Scientist: The target is a MoaD/ThiS family protein from unclassified Chloroflexota: MIFHMTKEDVVHLTVEFTGIAKDIAGQKEILIEMASEDTYHHVVSRLAELYPNLVNILIAPDKKNFLSSNLFIINDEMTEPIFIMDKHPRDGDRLTLLSVMTGG

The starting nanobody, numbered sequentially: QVQLQESGGGLVQPGGSLRLSCAASGFSVSDLGVGWFRQAPGKEREFVAASYWRLGTTNYADSVKGRFTISTDNAKNTVYLQMNSLNSGDTAVYYCAAWYIFKDPFGDKVMKFYWGQGTQVTVSS

The two are predicted to dock like this:
């Protein structure tokens, strides 16, 4: 049980699943704890640990990146599709895993 | 339907400035996420800047923050990237992009993403 978090210790993230990710995970969302120094690569790795069946479907075999057909969006903000995986999530962020269609 | 056409690339000396334009058709630049990406030879395409007019929000990659400015002209339906203090690390093909989120027939959120053809920026002495 975490009584409280210091600003250097952990961040709390909500990860929301959509589409086939929701079916594989068996739930709409999950609350996870990450270290304050963790990047979005580490979030992907944690999801691969929690949901191994996402690997090779939405998560690349390296377990650090999504396949190019998927990305996180942060707090439903249009200007923060996560293209820079070396950035750090912030305490209280809501990360939504979306499928990406390209076209024309 | 949706089309994006970049222009304004070219050769520029280190420390110089350049403004890229992206003429949009098939949508209003005020309705979608719009932005710029770049790809240097042998590297993955990387994010540069994004804007969403309806909320007045912008975002920049750390490597360009303070030097580059994204803006839009809604009357001309055009997205701009003002690039100042250019250095050799900024040499790349620059792509305009637009995106939006919609719900698919099953009610799930999906992102739709559109790319321009790219314009070359070369920073060389």
């Amino acid at each position: 049980m975490i009584f409280h978090m210091t600003k250097e210790d952990v961040v709390h993230l909500t990860v929301e699943f959509t589409g086939i990710a929701k079916d594989i995970a068996g739930q709409k969302e999950i609350l996870i704890e990450m270290a304050s120094e963790d990047t979005y690569h580490h979030v992907v790795s944690r999801l691969a640990e929690l949901y191994p069946n996402l690997v090779n479907i939405l998560i690349a075999p390296d377990k650090k990146n999504f396949l190019s057909s998927n990305l996180f969006i942060i707090n439903d903000e249009m200007t923060e599709p996560i293209f820079i995986m070396d950035k750090h999530p912030r305490d209280g962020d809501r990360l939504t895993l979306l499928s990406v269609m390209t076209g024309g | 339907q949706v089309q994006l056409q970049e222009s304004g690339g070219g050769l520029v000396q280190p420390g110089g400035s350049l403004r890229l334009s992206c003429a949009a058709s098939g949508f209003s630049v005020s309705d979608l996420g719009v932005g710029w990406f770049r790809q240097a030879p042998g590297k993955e395409r990387e994010f540069v800047a994004a804007s969403y007019w309806r909320l007045g929000t912008t975002n920049y990659a750390d490597s360009v923050k303070g030097r580059f400015t994204i803006s839009t002209d809604n009357a001309k339906n055009t997205v701009y990237l003002q690039m100042n203090s250019l250095n050799s690390g900024d040499t790349a093909v620059y792509y305009c992009a637009a995106w939006y989120i919609f719900k698919d027939p099953f009610g799930d959120k999906v992102m739709k993403f559109y790319w321009g053809q790219g314009t070359q920026v070369t920073v060389s002495s």

Colleague: All structures and binding outcomes here are computed rather than measured.

Scientist: Do Trp53Glu and Lys112Ile together make the binder less effective?

Colleague: No, it is predicted to be more effective, and this becomes the parent sequence. In CDR2, neither Trp53 nor Glu53 holds a steady contact. In CDR3, Ile112 lies against the target's Met101 as lysine did. An uncharged side chain may suit that methionine, but neither substitution can be credited alone.

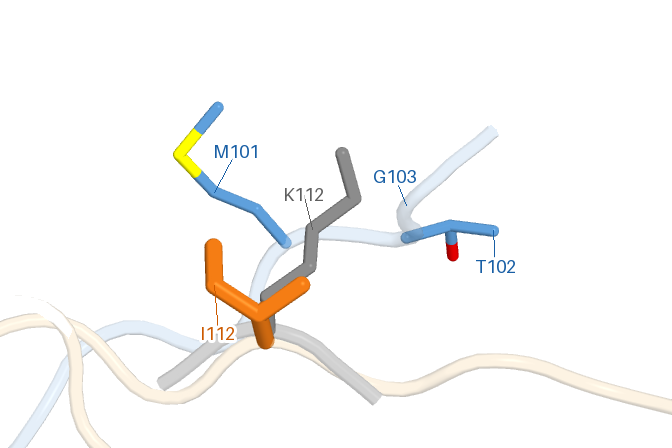
Lys112Ile beside target Met101, Thr102 and Gly103, with the old side chain gray, the new orange and target residues blue. Throughout, dashed lines are the polar contacts of just the one model drawn; the text counts only contacts that most of the models share.

Scientist: Give me a call on Met111Trp: keep or cut?

Colleague: Cut; predicted binding worsens. This CDR3 methionine nestles against the target's Pro81, Leu98 and Val100. Tryptophan touches more residues, but the binder's Asp108 loses its hold on target Thr18 and Gly19, so the bulk may displace the loop.

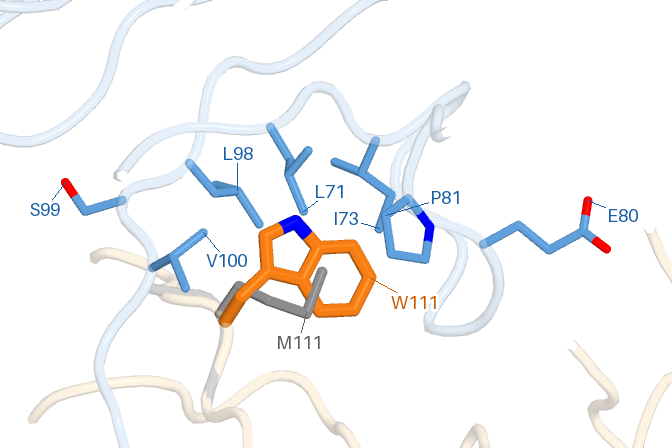
Met111Trp among target residues including Pro81, Leu98 and Val100.

Scientist: Does Phe113Trp leave binding better or worse than the parent sequence?

Colleague: Far worse, by prediction. Phe113 in CDR3 meets the target's Leu71, Phe83 and Val100. Tryptophan loses Leu71, and the binder's Met111 loses a backbone hydrogen bond to target Ser99. The larger ring probably disturbs the pairing between the chains.

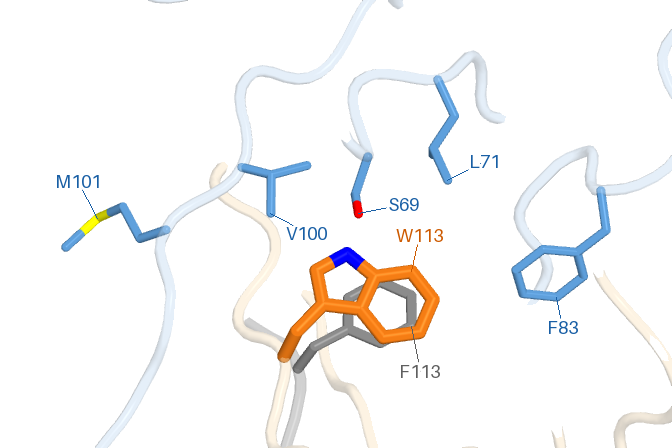
Phe113Trp near target Leu71, Phe83 and Val100.

Scientist: Is complex formation favoured or disfavoured by Tyr52Arg?

Colleague: Neither, in the prediction. Tyr52 in CDR2 only grazes the target's Thr79, and arginine just brushes Met78 and Glu80. It forms no salt bridge with that glutamate, so the parent sequence stands.

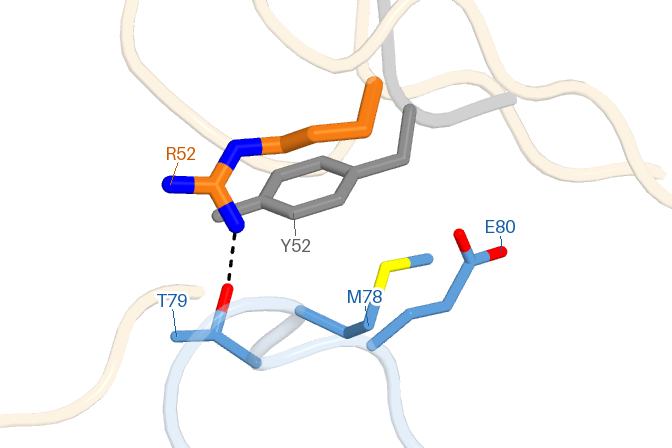
Tyr52Arg near target Met78, Thr79 and Glu80.

Scientist: What are Tyr52Asp and Asn59Tyr likely to do to binding?

Colleague: Likely nothing, by prediction, so neither is kept. Asp52 makes no lasting contact. Tyr59, also in CDR2, trades a hydrogen bond to the target's Glu80 for one to the Pro81 backbone, and rests against Glu80 and Phe83. Several CDR3 contacts disappear, perhaps cancelling any gain.

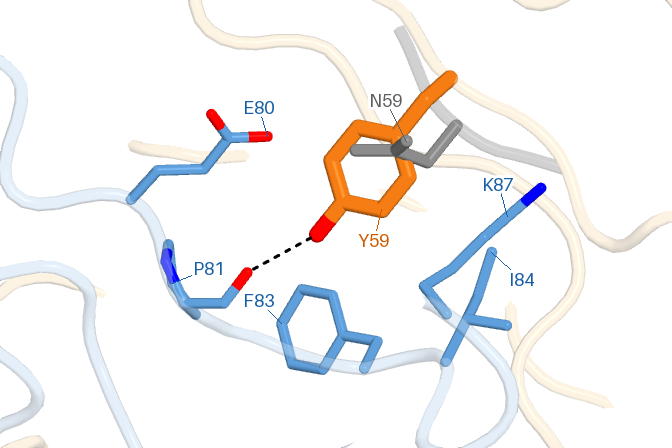
Asn59Tyr near target Glu80, Pro81 and Phe83.

Scientist: Does Leu55Tyr make the binder less effective?

Colleague: No, the prediction is more effective, and it joins the parent sequence. Leucine in CDR2 touched the target's Met78 and Glu80. Tyrosine keeps Met78 and hydrogen-bonds to the Glu77 backbone. A ring with a polar tip seems to suit this loop, which offers both a greasy side chain and an available backbone.

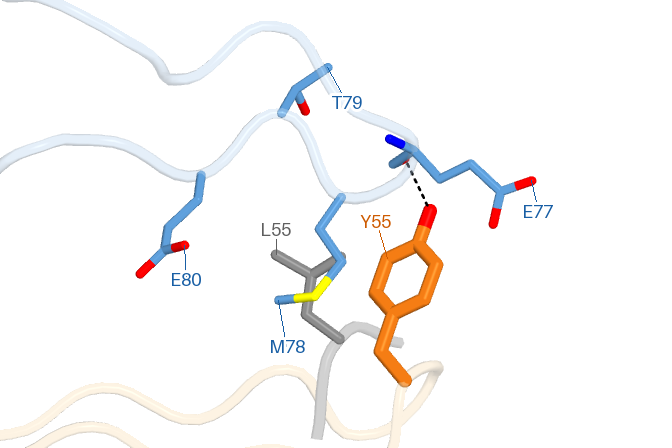
Leu55Tyr beside target Glu77, Met78, Thr79 and Glu80.

Scientist: Your call on Met111Ser?

Colleague: Cut; predicted binding falls sharply. Serine preserves the backbone bonds to the target's Ser99 and Met101, and even adds a hydrogen bond, but gives up Leu71, Pro81 and Leu98. Covering that hydrophobic patch appears to matter much more.

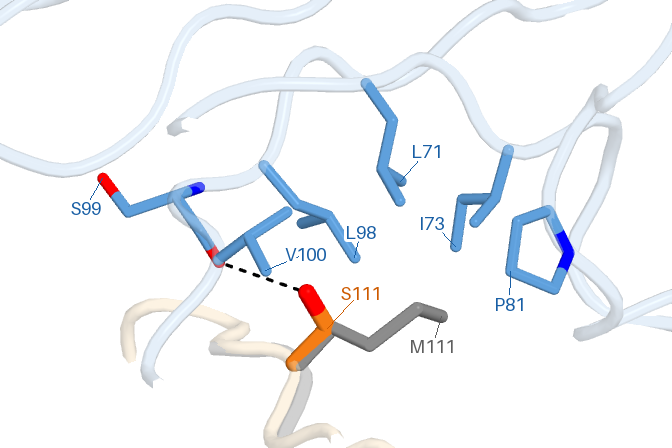
Met111Ser near target Leu71, Pro81, Leu98 and Ser99.

Scientist: Tell me whether Val110Trp binds better or worse.

Colleague: Neither; computed binding is about equal, and valine stays. Both CDR3 side chains touch the target's Met101, and tryptophan also reaches Ser99. The position seems to tolerate bulk without rewarding it.

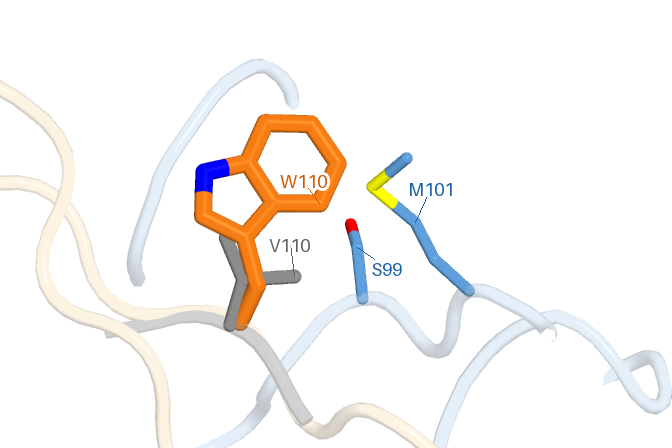
Val110Trp beside target Ser99 and Met101.

Scientist: Do Tyr55Asn and Asp108His together favour complex formation?

Colleague: They are predicted to disfavour it, so both are dropped. Asn55 loses the bond to the target's Glu77 and hardly reaches Met78. In CDR3, Asp108 touched target Thr18, hydrogen-bonded to the Gly19 backbone and formed a salt bridge with Lys22; histidine keeps none of these. Either loss could be responsible.

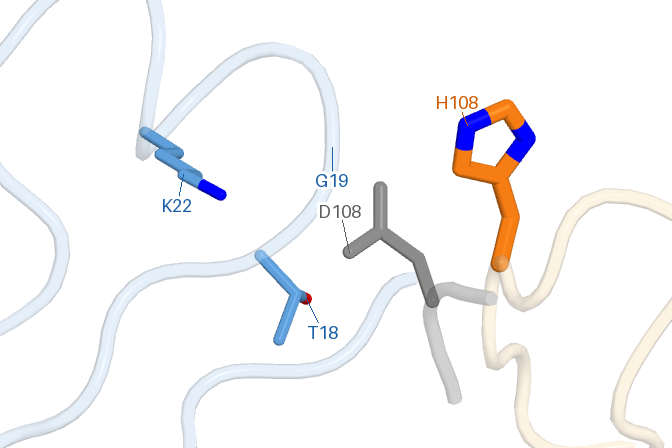
Asp108His near target Thr18, Gly19 and Lys22.

Scientist: What's the likely effect of Tyr52Pro with Met111Asp?

Colleague: The prediction is much weaker binding, so both go. No reliable bound arrangement emerges, leaving no new contacts to read. In the parent sequence, Tyr52 touches the target's Met78 and Pro81, and Met111 covers the hydrophobic patch. Burying a charge there would probably be costly, though proline could also distort CDR2.

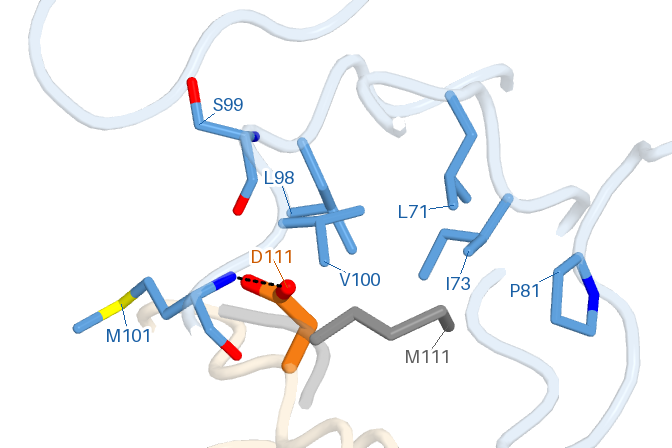
Met111Asp with target residues including Leu71, Pro81 and Leu98.

Scientist: Does Tyr114Leu render the binder less effective?

Colleague: No; it is predicted to be equally effective, and tyrosine stays. This CDR3 residue lies over the target's terminal Gly103 and Gly104. Leucine retains only Gly103, which apparently suffices here.

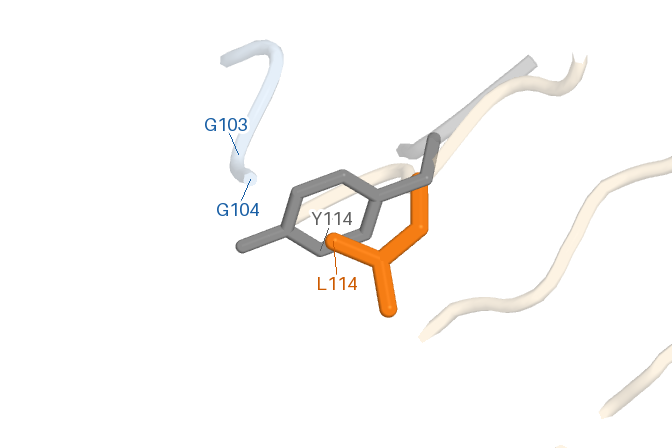
Tyr114Leu beside target Gly103 and Gly104.

Scientist: Keep, cut or indifferent on Asp108Asn?

Colleague: Indifferent; modelled binding is flat, so aspartate remains. Asparagine loses the salt bridge to the target's Lys22 and only skims Gly19. That suggests the charge pair contributes little overall, as often happens where water competes for both partners.

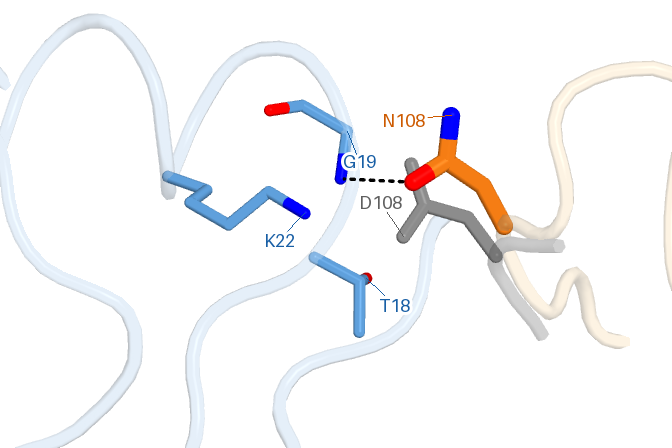
Asp108Asn near target Thr18, Gly19 and Lys22.

Scientist: Is binding better or worse with Tyr114Met?

Colleague: Predicted to be worse, so it is discarded. Methionine keeps the target's Gly103 and loses Gly104, just as leucine did. The contacts don't explain why the two fare differently.

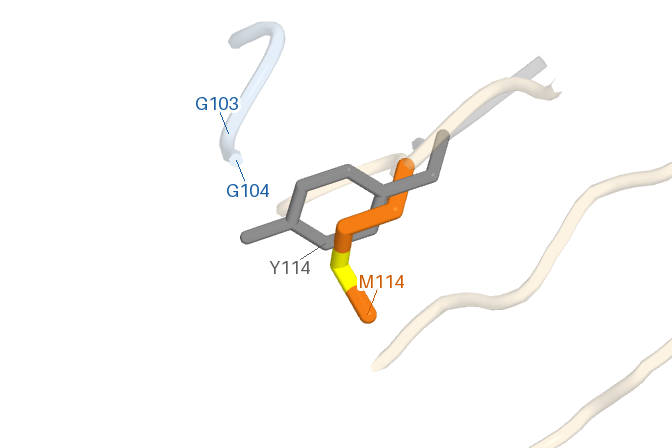
Tyr114Met beside target Gly103 and Gly104.

Scientist: Is complex formation favoured or disfavoured by Phe113Leu?

Colleague: Strongly disfavoured in the prediction. Leucine keeps the backbone bonds and the target's Val100, but loses Leu71 and Phe83. The binder's Tyr55 and Asp108 also lose hydrogen bonds. A shorter, branched side chain may fit poorly enough to shift the whole interface.

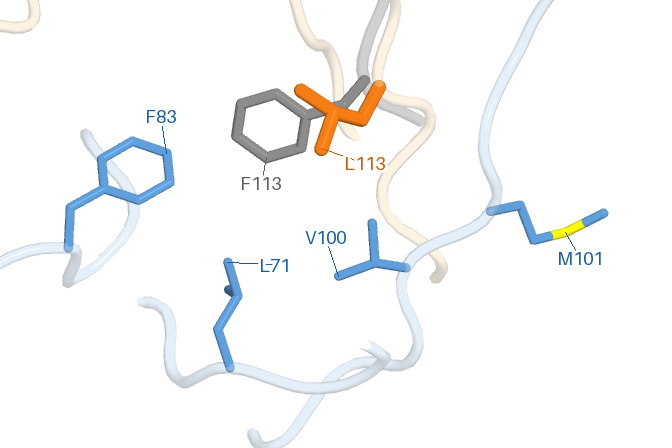
Phe113Leu near target Leu71, Phe83 and Val100.

Scientist: What are Tyr55Phe and Trp99Ala likely to do?

Colleague: They are expected to diminish binding greatly; no dependable complex is predicted, and neither is kept. Phenylalanine lacks the hydroxyl that presumably bonds to the target's Glu77. Alanine removes the CDR3 ring that covered target Pro81 and Phe83. I suspect that larger loss, but the pairing prevents separating them.

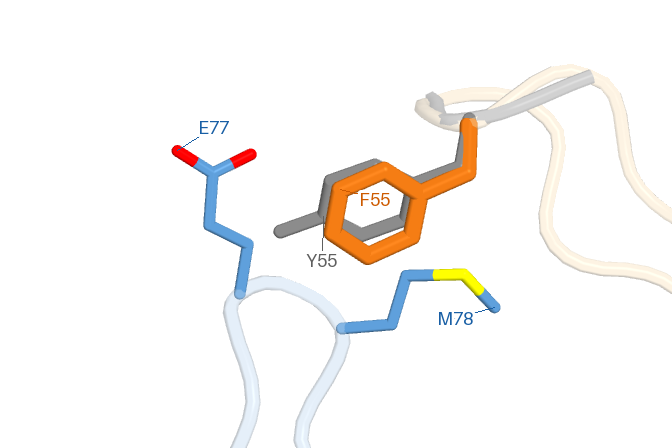
Tyr55Phe, laid onto the earlier design's pose, beside target Glu77 and Met78.

Scientist: Does Asp108Pro make the binder less effective?

Colleague: Yes, by prediction, so it is rejected. Proline touches the target's Gly19 but loses the hydrogen bond, Thr18 and Lys22. Since asparagine was tolerated without those interactions, proline's constraint on the loop backbone is the likelier cause.

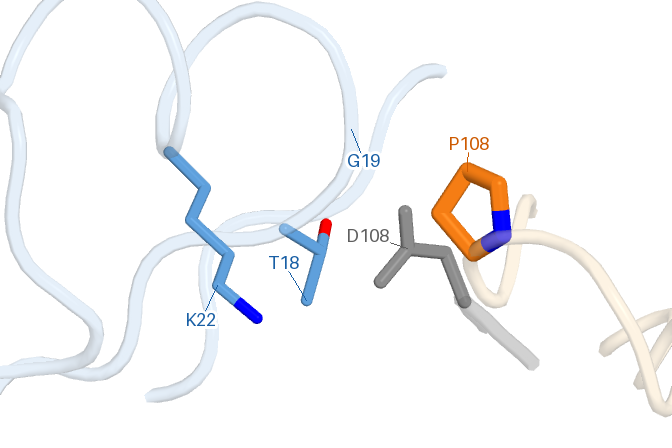
Asp108Pro near target Thr18, Gly19 and Lys22.

Scientist: Give me a call on Tyr55Leu with Ile112Lys.

Colleague: Cut; predicted binding worsens greatly. Both restore starting residues. Leu55 loses the target's Met78 and the bond to Glu77, while Lys112 actually touches Met101 and Gly103 more than isoleucine does. The loss fits tyrosine's earlier benefit, though lysine's share is unknown.

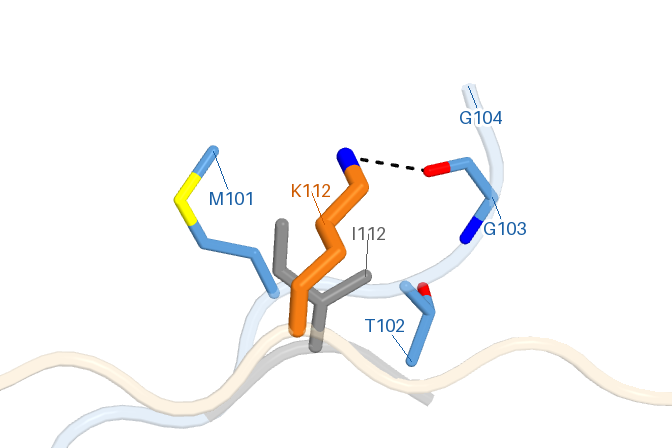
Ile112Lys beside target Met101, Thr102, Gly103 and Gly104.

Scientist: Does Phe113Met leave binding better or worse than the parent sequence?

Colleague: Better, by prediction, and it is carried forward. Methionine gives up the target's Leu71 but keeps Phe83, Val100 and the backbone bonds to Met101 and Gly103. The binder's Met111 also gains Phe83 and Val100. A flexible, unbranched chain may let both residues settle in a way that tryptophan and leucine do not.

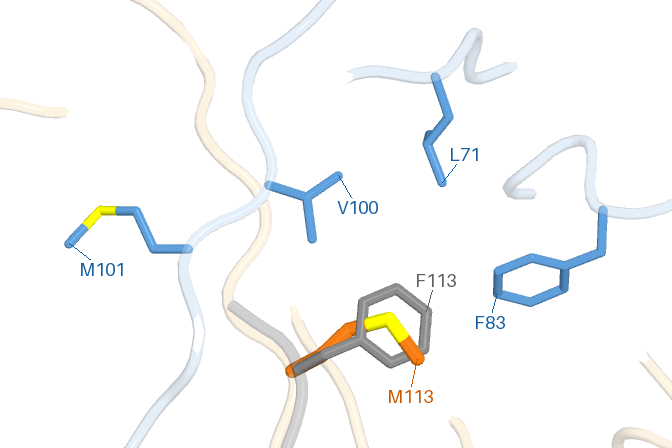
Phe113Met near target Leu71, Phe83, Val100 and Met101.

Scientist: Which design comes out best overall?

Colleague: The one carrying Trp53Glu, Leu55Tyr, Lys112Ile and Phe113Met, predicted to bind far better than the start, with a confidently modelled interface: QVQLQESGGGLVQPGGSLRLSCAASGFSVSDLGVGWFRQAPGKEREFVAASYERYGTTNYADSVKGRFTISTDNAKNTVYLQMNSLNSGDTAVYYCAAWYIFKDPFGDKVMIMYWGQGTQVTVSS

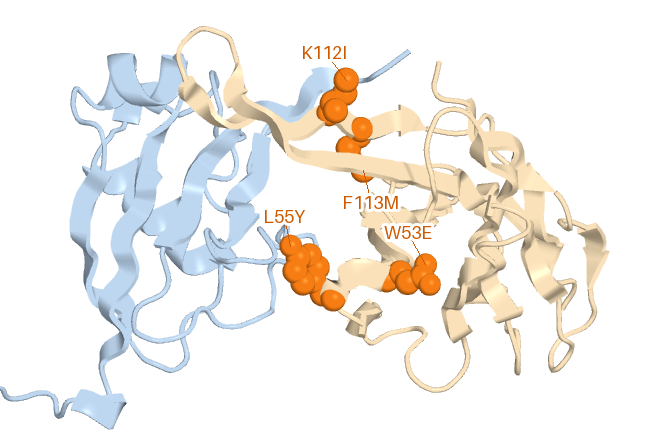
The final complex, with the target pale blue, the binder pale orange and side chains differing from the start as orange spheres.

Scientist: What does this target want from a binder?

Colleague: The predictions favour a CDR3 that pairs its backbone with the target's Ser99, Met101 and Gly103, while methionines at binder positions 111 and 113 cover the hydrophobic surface around target Leu71, Pro81, Phe83 and Val100. The binder's Trp99 and framework Phe37 and Phe47 also surround that Phe83, although none is tested alone. At binder position 55, they favour tyrosine, which reaches the target's Glu77 backbone and Met78.

Binder positions 52 and 110 look tolerant, and the charge at 108 seems optional. The predictions argue against tryptophan or a small polar residue at 111, tryptophan or leucine at 113, proline at 108 and methionine at 114. At the hydrophobic centre, they reward a well-fitting shape over sheer size.